# An antibody Fv against peptide-methionine (R)-S-oxide reductase

## The starting design

The starting design was an antibody Fv modelled against an animal peptide-methionine (R)-S-oxide reductase, an enzyme that repairs oxidized methionine. Nothing was assayed: all structures and effects on binding are model predictions. Residues are numbered sequentially along each chain, without an antibody numbering scheme.

Target sequence: MYHCVCCDSPLFSSDHKYCSGSGWPAFSEAHRASGSDERDASILRRVDTSLGLTRTEVVCKQCEAHLGHVFPDGPGPSGQRFCINSVALKFKPRRH

Starting sequences: VH: QVQLQESGAEVMKPGASVKISCKATGYTILEYAMEWVKQRPGHGLEWIGEIMPIEGGAYYNEKFKGKATFTADTSSNTAYMQLSSLTSEDSAVYYCARNINGQLYWGQGTTLTVSS VL: DIELTQSPATLSVTPGDSVSLSCRASQSVRNTLHWYQQKSHESPRLLIKYASELASGIPSRFSGSGSGTDFTLSINSVETEDFGMYFCQQNWDRPRTFGGGTKLEIK

Structure prediction before any mutation:
Amino acid sequence: MYHCVCCDSPLFSSDHKYCSGSGWPAFSEAHRASGSDERDASILRRVDTSLGLTRTEVVCKQCEAHLGHVFPDGPGPSGQRFCINSVALKFKPRRH
Amino acid sequence: QVQLQESGAEVMKPGASVKISCKATGYTILEYAMEWVKQRPGHGLEWIGEIMPIEGGAYYNEKFKGKATFTADTSSNTAYMQLSSLTSEDSAVYYCARNINGQLYWGQGTTLTVSS
Amino acid sequence: DIELTQSPATLSVTPGDSVSLSCRASQSVRNTLHWYQQKSHESPRLLIKYASELASGIPSRFSGSGSGTDFTLSINSVETEDFGMYFCQQNWDRPRTFGGGTKLEIK
């Protein structure tokens, strides 16, 4: 499980991590999301128009720390690629 | 209003290279990944790969590594696929397609004929 | 690679008949399966997304069902414009793969 470095919220499961080929951590879904339904997830989306481009920023729901961006080109049930800054995450192994 | 316009039909000799264009209108190619698909009779639809213009790069089906190369020119809003070392096996219709959450929205196709 | 097997390969019907087309995946893709129609001399057109969700502008006589490995596209009361090829596509894993297609033709 990948947690927010700042507030320790569980953000992404290793089960949704995949190799995008970019060298950045990529996830197909937020933890506790169901496809496009993120109401139970610990992330929020924001419009980001920086650099003359419209992107969707992803932040921690609890502390609003910047995590990265999401793009509509991923595999799996969401069809989305969460391109997440590795320094925003800390990995916690599962008990089992 | 969104449209993908591919380059016209090509007739090529074995051993040559070809560059197929896919011009987008109604959106910027920076917004969505561009997919490339090969269609021939008896082989159905084969995914060649994709180019993800923001924070993603280009990704190829293993079957097409070394055959296909993807590029994009944001100033002309055009994606390109180059096919190298052409053989008769490369004769097909080639589609570009806009990827929205895994669903594909296709261009009109480019017919490539490789013959001696 | 995830293999998609479509059946039947050809389906001959009279306008007004109702039909079902099958797509079977070699492993679970959950609901991450999309359906396309390709008419003669045209590019594919999205019909169904996520196994069962009708794409924008698609007539309600089309429907989709299934999850996991077994998927069905249904056309209720086939119209003359429905004849052509139908393909399933999975987006569960790379490479993206397509079924071999079902040809819907006039009897």

The Fv sat mostly on loops, with both chains meeting the target's stretch from Pro72 to Pro77. Heavy-chain CDR1 and CDR3 lay against Pro72 and Asp73, while light-chain CDR3 hydrogen-bonded to the backbone of Asp73, Gly74 and Gly76. Heavy-chain CDR2 reached from the target's Ser20 and Gly21 to its strand residues Arg55, Phe71 and Arg81.

## The rim and the light-chain loops

Round 1 put arginine in place of heavy-chain Leu30, glutamine in place of heavy-chain Glu31, methionine in place of heavy-chain Ala58 and glutamine in place of light-chain Arg94. Leu30 had rested on the target's Leu53, Glu31 had grazed Pro72, Ala58 had no steady contact, and Arg94 had brushed Tyr18, Cys19, Ser20 and Asp73. Against the start, predicted binding was better, and all four were carried forward.

Arg30 still rested on Leu53, Gln31 still grazed Pro72, Met58 just reached Ser20 and Gly21, and Gln94 brushed only Tyr18 and Cys19. Heavy-chain Glu55 lost a backbone hydrogen bond to the target's Arg81. These small shifts did not explain the gain.

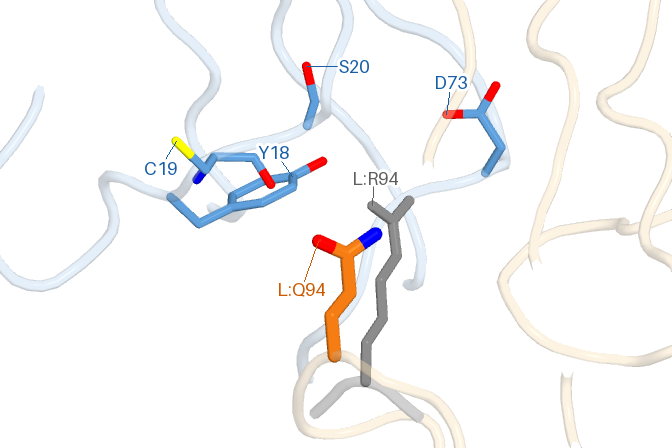
Glutamine in place of light-chain Arg94 near the target's Tyr18, Cys19, Ser20 and Asp73, with the old side chain gray, the new one orange and target residues blue. These views use one predicted model apiece and draw its polar contacts as dashes; some don't hold up in repeat predictions, and the text doesn't count them.

Round 2 placed asparagine at light-chain Tyr50, which had skimmed the target's Pro77, Ser78 and Gly79, and histidine at light-chain Arg96, which had hydrogen-bonded to the Asp73 backbone. This sequence was predicted to bind far more loosely than the best design so far. The model could not place it with confidence. Histidine is shorter than arginine and may have fallen short of Asp73, though losing the tyrosine ring could also have mattered.

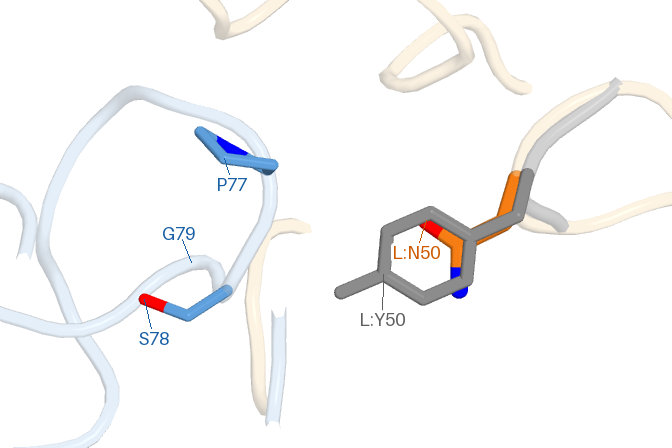
Asparagine in place of light-chain Tyr50, laid onto the earlier pose beside the target's Pro77, Ser78 and Gly79.

## Heavy-chain CDR2 and its neighbours

Round 3 put phenylalanine in place of heavy-chain Met52, which had packed against the target's Ser20 and Arg81. In silico, affinity declined relative to the best design so far. The ring kept both contacts and added Asp73. Heavy-chain Ala33 and Asn99 gained hydrogen bonds to Asp73, and heavy-chain Glu55 gained a salt bridge to Arg81. The richer contacts did not account for the decline.

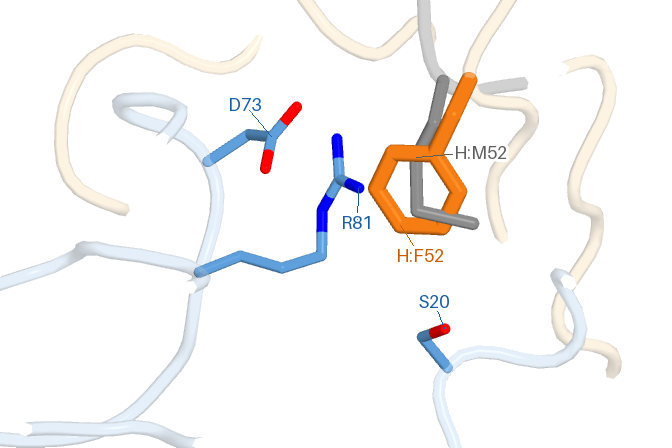
Phenylalanine in place of heavy-chain Met52 among the target's Ser20, Asp73 and Arg81.

Round 4 again tried phenylalanine in place of heavy-chain Met52, now with asparagine in place of heavy-chain Thr28 and methionine in place of heavy-chain Tyr32. Thr28 had no steady partner, and Tyr32 had lain on the target's Pro72. Binding rose, per the model, and this became the best design so far.

Asn28 reached Leu53, Met32 stayed on Pro72, and Phe52 packed as in round 3. The Ala33 and Glu55 bonds reappeared, and heavy-chain Met58 bonded backbone to backbone with Gly21, although light-chain Trp92 let go of Gly76. Since phenylalanine alone had been unfavorable, the gain presumably needed at least one CDR1 substitution. A flexible methionine may have let the neighbouring loops settle around the ring.

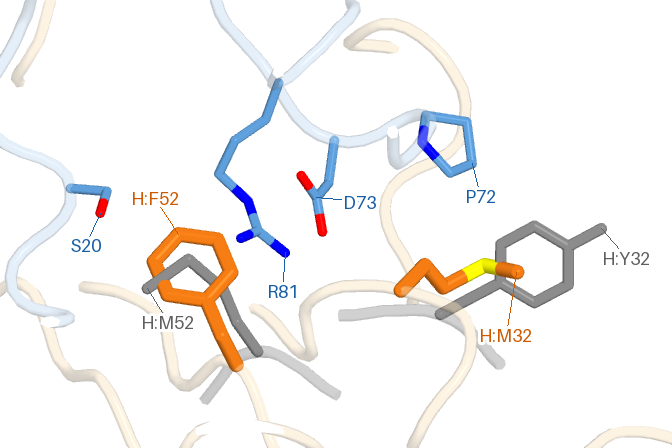
Phenylalanine in place of heavy-chain Met52 and methionine in place of heavy-chain Tyr32, with the target's Ser20, Pro72, Asp73 and Arg81.

Round 5 introduced methionine in place of heavy-chain Asn28, leucine in place of heavy-chain Tyr59 and lysine in place of light-chain Asn91. Asn28 had touched the target's Leu53, Tyr59 had touched Ser20, and Asn91 had hydrogen-bonded to the backbone of Gly74 and Gly76. Compared with the best design so far, predicted binding was far worse, and no reliable pose emerged. A long, charged lysine may have fitted poorly where a compact amide met the glycine-rich loop, but it was not tested alone.

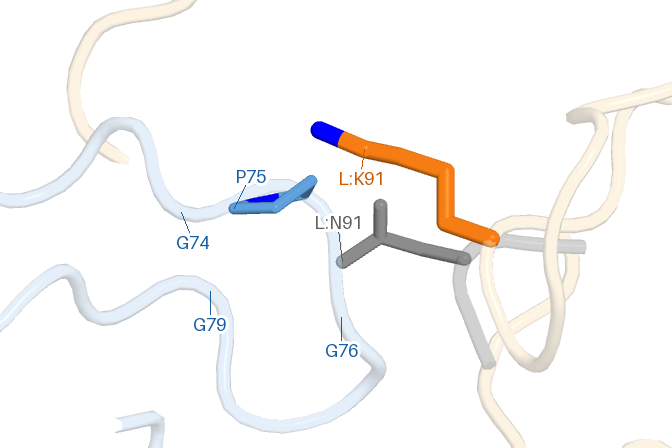
Lysine in place of light-chain Asn91 beside the target's Gly74, Pro75, Gly76 and Gly79.

Round 6 used phenylalanine in place of heavy-chain Tyr59, the residue resting on the target's Ser20. The resulting sequence was predicted to bind about as tightly as the best design so far, and was not adopted. Phe59 only grazed Cys19 and Ser20, and heavy-chain Met58 lost its bond to Gly21. The tyrosine hydroxyl apparently contributed little.

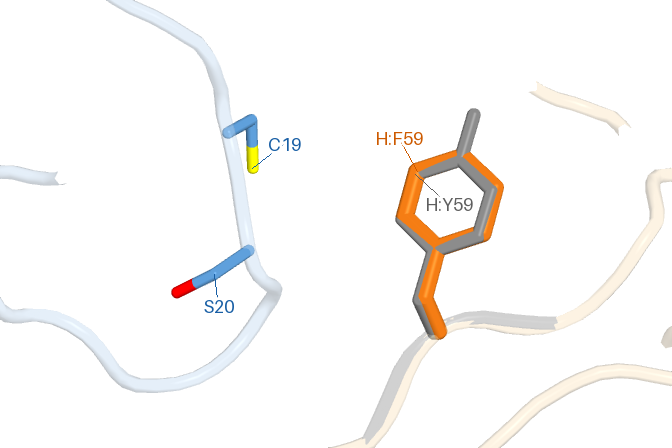
Phenylalanine in place of heavy-chain Tyr59 next to the target's Cys19 and Ser20.

Round 7 put arginine in place of heavy-chain Glu50, which had lightly touched the target's Asp73. Computed affinity improved over the best design so far, and the arginine was kept. Arg50 hydrogen-bonded to the Ser20 backbone. Packing also spread, with heavy-chain Phe52 reaching Ser22, light-chain Tyr50 settling on Pro77 and light-chain Gln94 on Tyr18. The substitution likely helped both by removing a negative charge near Asp73 and by supplying a donor long enough to reach the Ser20 loop.

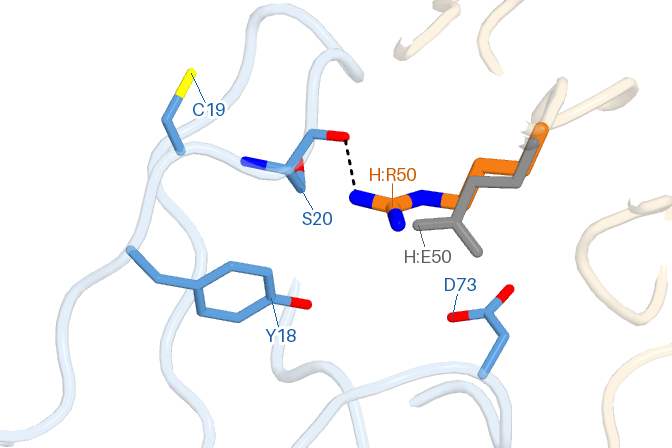
Arginine in place of heavy-chain Glu50 among the target's Tyr18, Cys19, Ser20 and Asp73.

## Heavy-chain CDR3 and the Pro72 loop

Round 8 tried methionine in place of heavy-chain Phe52, arginine in place of heavy-chain Asn99 and alanine in place of heavy-chain Asn101. Phe52 had covered the target's Ser20 through Ser22, Asp73 and Arg81. Asn99 had packed on Asp73 and bonded to its backbone, and Asn101 had a backbone bond to Pro72. Modelled binding dropped sharply, leaving no trustworthy pose. Arginine might seem a natural partner for Asp73, but it may have been too large for this spot; the other substitutions could share the blame.

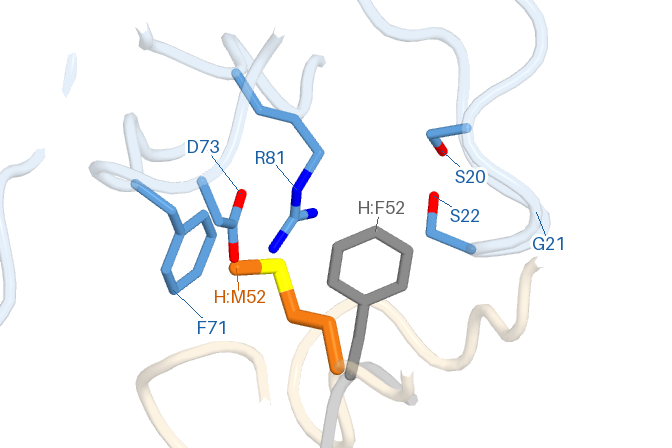
Methionine in place of heavy-chain Phe52, laid onto the earlier pose near the target's Ser20, Ser22, Phe71, Asp73 and Arg81.

Round 9 put valine in place of heavy-chain Ile54, tyrosine in place of heavy-chain Asn101, tyrosine in place of light-chain Arg30 and threonine in place of light-chain Tyr50. Ile54 had packed on the target's Arg55 and Phe71, and Asn101 had bonded to Pro72. Arg30 had grazed Pro77, while Tyr50 had both packed on it and bonded to its backbone. Against the best design so far, the prediction was far worse.

Tyr101 kept the backbone bond and packed on Pro72 and Gln80, but the other new residues made no steady contact. At Gly76, light-chain Trp92 regained a backbone bond and light-chain Thr32 lost its packing. Shorter side chains probably gave up more on Phe71 and Pro77 than the new ring supplied.

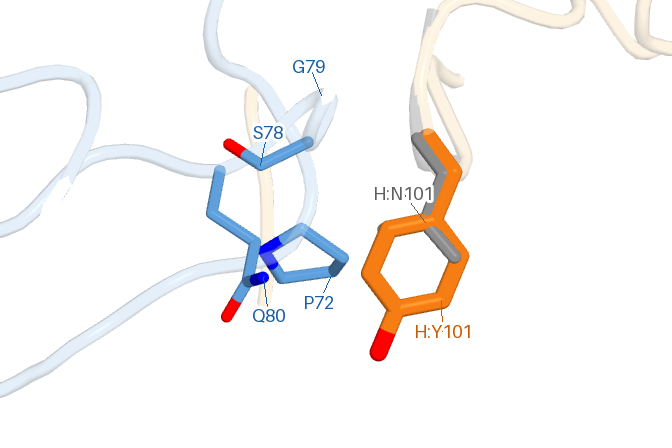
Tyrosine in place of heavy-chain Asn101 beside the target's Pro72, Ser78, Gly79 and Gln80.

Round 10 placed tryptophan at heavy-chain Asn99 and isoleucine at light-chain Asn91. These asparagines had bonded to the target's backbone, the first at Asp73 and the second at Gly74 and Gly76. The sequence was predicted to bind much more loosely, and its placement was uncertain. Bulky hydrophobic residues probably crowded the loop and left its backbone polar groups without partners.

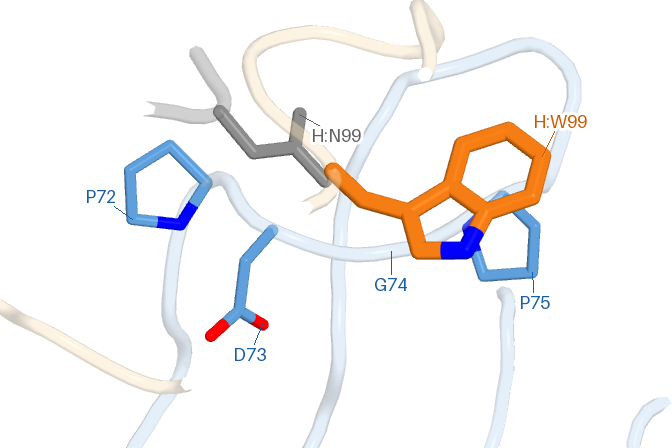
Tryptophan in place of heavy-chain Asn99 by the target's Pro72, Asp73, Gly74 and Pro75.

## The strand face and the floor of the site

Round 11 put phenylalanine in place of heavy-chain Ile54 and glutamine in place of heavy-chain Glu55. Ile54 had lain on the target's Arg55 and Phe71, and Glu55 had packed on Ser22 and Trp24 while salt-bridging Arg81. In silico, affinity fell below that of the best design so far. Phe54 left Phe71 for Leu51 and Leu53, keeping Arg55, and Gln55 only brushed its surroundings. Losing the Phe71 contact or the negative charge near Arg81 could each have been responsible.

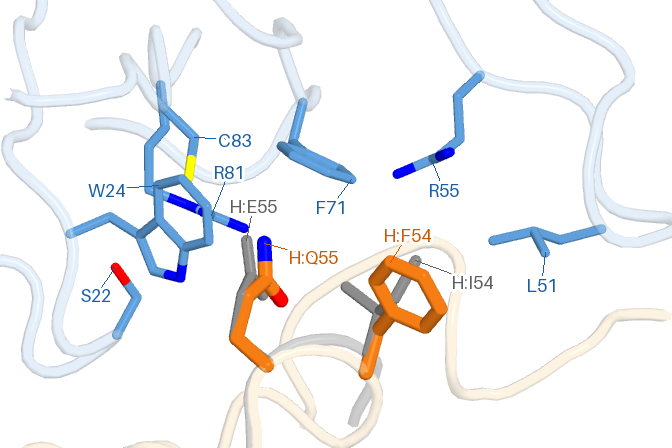
Phenylalanine in place of heavy-chain Ile54 and glutamine in place of heavy-chain Glu55, near the target's Trp24, Leu51, Arg55, Phe71 and Arg81.

Round 12 tried phenylalanine in place of heavy-chain Arg30, which had rested on the target's Leu53, and threonine in place of heavy-chain Ala33, which had packed on Asp73 and bonded to it through the backbone. Binding dropped steeply, per the model. Both positions kept their contacts, Thr33 added a hydrogen bond to Asp73, and heavy-chain Glu55 reached Cys83. However, heavy-chain Arg50 lost its bond to Ser20 and heavy-chain Phe52 came off Asp73. The branched threonine may have displaced these neighbours.

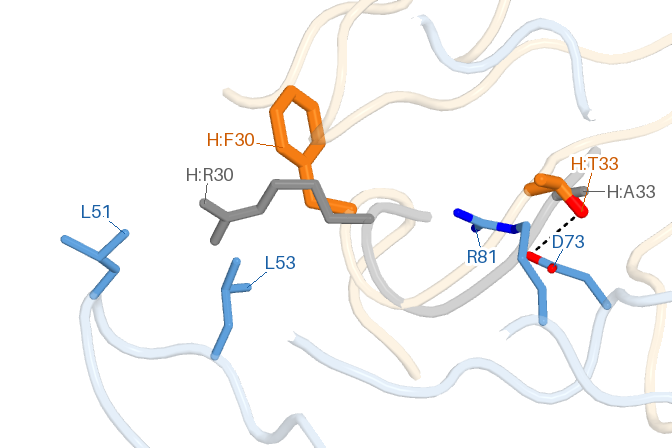
Phenylalanine in place of heavy-chain Arg30 and threonine in place of heavy-chain Ala33, with the target's Leu51, Leu53, Asp73 and Arg81.

Round 13 introduced phenylalanine in place of heavy-chain Arg50, which had bonded to the target's Ser20 backbone, and tyrosine in place of heavy-chain Gly102, which had skimmed Pro72, Gly74 and Gly79. Predicted binding was far worse than for the best design so far, with no dependable pose. Phenylalanine cannot make the arginine's hydrogen bond, and CDR3 may have needed the glycine to hold its shape.

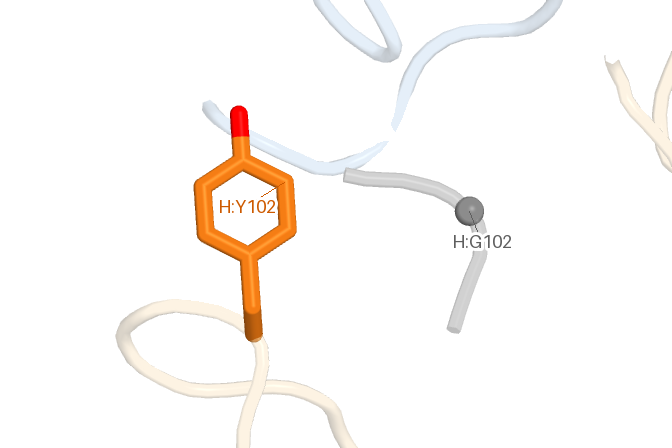
Tyrosine in place of heavy-chain Gly102, laid onto the earlier pose, with no target residue near enough to draw.

Round 14 put aspartate in place of heavy-chain Glu55, the partner of the target's Ser22, Trp24 and Arg81, and histidine in place of heavy-chain Ile100, which had grazed Pro72. This sequence was predicted to bind more tightly and became the best design so far.

Asp55 only brushed Ser22 and Trp24 and made no salt bridge, so that bridge appeared dispensable. His100 packed on Pro72, heavy-chain Asn101 bonded to Gln80, and light-chain Tyr50 bonded to the Gly79 backbone. Heavy-chain Phe52 lost its packing on Ser22, as did light-chain Gln94 on Tyr18. A flat ring on the proline may have seated CDR3 better, though neither substitution was isolated.

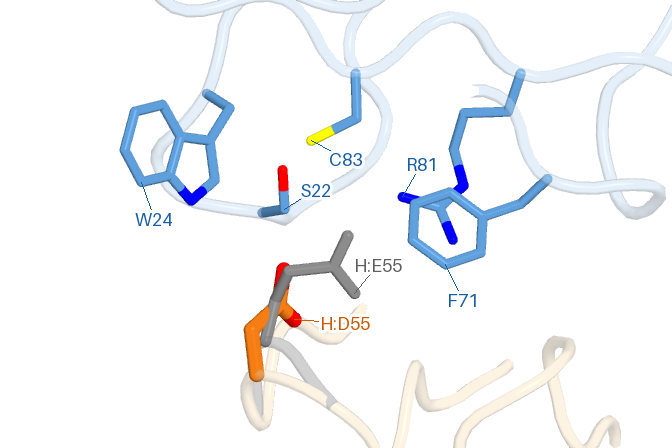
Aspartate in place of heavy-chain Glu55 near the target's Ser22, Trp24, Phe71, Arg81 and Cys83.

## The Ser20 and Gly76 flanks

Round 15 combined aspartate in place of heavy-chain Ile54, tryptophan in place of heavy-chain Tyr59, leucine in place of heavy-chain Asn101 and methionine in place of light-chain Asn31. Ile54 had packed on the target's Phe71, and Tyr59 on Cys19 and Ser20. Asn101 had bonded to Pro72 and Gln80, and Asn31 had grazed Pro77. Computed affinity declined relative to the best design so far.

Asp54 stayed on Phe71 and salt-bridged Arg55, but heavy-chain Arg30 now sat near that same positive residue. Trp59 touched only lightly and Met31 had no steady contact. Leu101 held Pro72 without the Gln80 bond, and light-chain Tyr50 lost its bond to Gly79. These costs seemingly outweighed the bridge and new hydrogen bonds from heavy-chain Gln31 to Thr54 and heavy-chain Asp55 to Ser22.

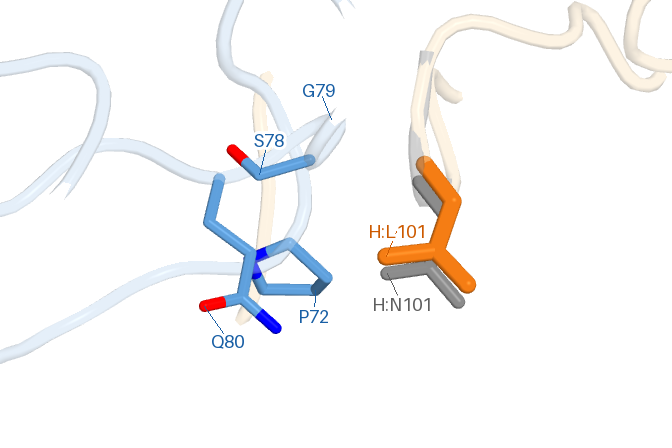
Leucine in place of heavy-chain Asn101 beside the target's Pro72, Ser78, Gly79 and Gln80.

Round 16 tried alanine in place of heavy-chain Met58, backbone-bonded to the target's Gly21, and glycine in place of heavy-chain Asn99, which had held Asp73. Modelled binding fell sharply. Ala58 kept its bond, but Gly99 merely grazed Pro72 and Asp73. Packing on Phe71, Gly76 and Pro77 disappeared, although light-chain Gln94 regained Tyr18. Removing the asparagine side chain was the likelier cause, perhaps loosening the whole central loop.

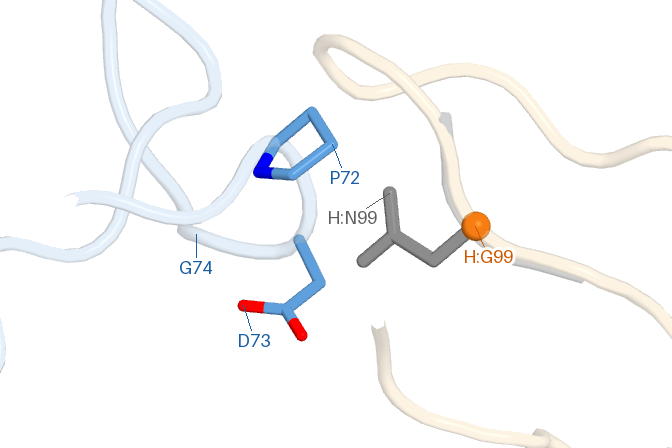
Glycine in place of heavy-chain Asn99 by the target's Pro72, Asp73 and Gly74.

Round 17 restored glutamate in place of heavy-chain Arg50, which had packed on the target's Ser20 and bonded to its backbone. Against the best design so far, predicted binding was worse. Glu50 made no steady contact, heavy-chain Met58 lost Gly21, and heavy-chain Tyr59 lost Cys19 and Ser20. Together with round 7, this suggested that the arginine anchored CDR2 to that loop.

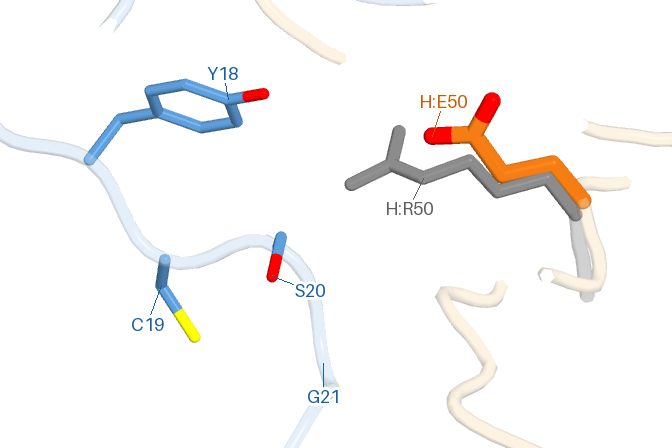
Glutamate in place of heavy-chain Arg50 near the target's Tyr18, Cys19, Ser20 and Gly21.

Round 18 put phenylalanine in place of light-chain Trp92, which had lain across the target's Gly76 and Pro77. The sequence was predicted to bind with roughly unchanged tightness and was not adopted. Phe92 packed only on Pro77, while heavy-chain Asp55 bonded to Ser22 and light-chain Gln94 packed on Tyr18. A smaller ring seemed enough to cover the proline.

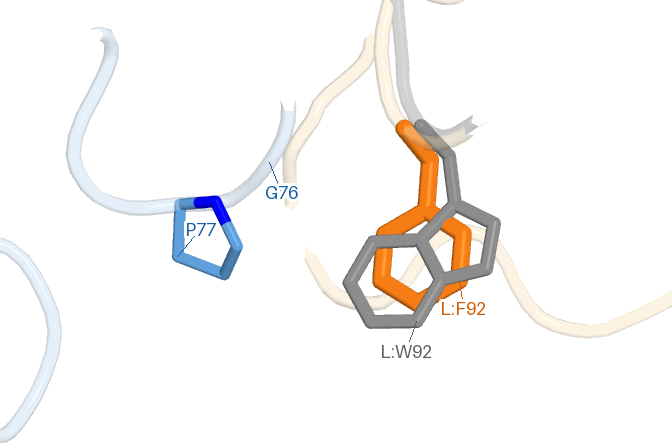
Phenylalanine in place of light-chain Trp92 against the target's Gly76 and Pro77.

## The resulting interface

The best design overall came from round 14 and carried the substitutions of rounds 1, 4, 7 and 14. It was predicted to bind far better than the start, with a confidently modelled interface.

Final sequences: VH: QVQLQESGAEVMKPGASVKISCKATGYNIRQMAMEWVKQRPGHGLEWIGRIFPIDGGMYYNEKFKGKATFTADTSSNTAYMQLSSLTSEDSAVYYCARNHNGQLYWGQGTTLTVSS VL: DIELTQSPATLSVTPGDSVSLSCRASQSVRNTLHWYQQKSHESPRLLIKYASELASGIPSRFSGSGSGTDFTLSINSVETEDFGMYFCQQNWDQPRTFGGGTKLEIK

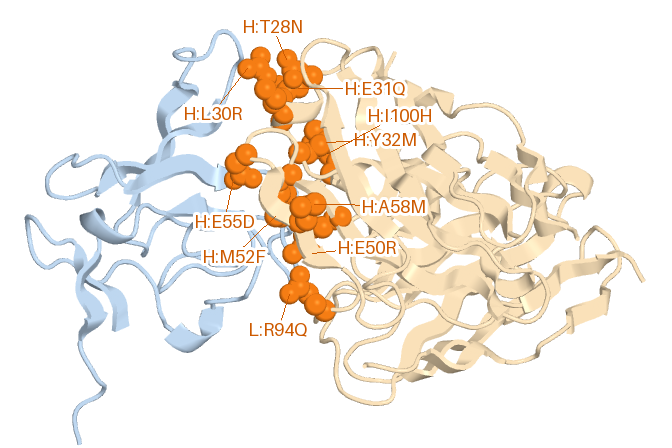
The whole final complex, with the target pale blue, the binder pale orange and side chains that differ from the start as orange spheres.

The predictions favored a close, polar fit to the backbone of the target's Pro72 loop. Heavy-chain Asn99 and Asn101 and light-chain Asn91 supplied hydrogen bonds there, with a small heavy-chain Ala33 against Asp73. On the Ser20 loop they favored a long, positive donor at heavy-chain position 50, where arginine over glutamate was the best-isolated preference.

Around that centre, the favored design packed heavy-chain Met32 and His100 on Pro72, heavy-chain Ile54 on Phe71, and light-chain Tyr50 and Trp92 on Pro77. Heavy-chain Phe52 lay between Ser20, Asp73 and Arg81, but was favored only alongside the CDR1 substitutions. Phenylalanine was tolerated at heavy-chain position 59 and light-chain position 92.

The predictions argued against an acid at heavy-chain position 50. With less certainty, because these substitutions came in groups, they also disfavored replacing the central asparagines, enlarging heavy-chain Ala33 or Gly102, shortening light-chain Tyr50 or Arg96, and adding a salt bridge or hydrogen bond at the expense of neighbouring contacts.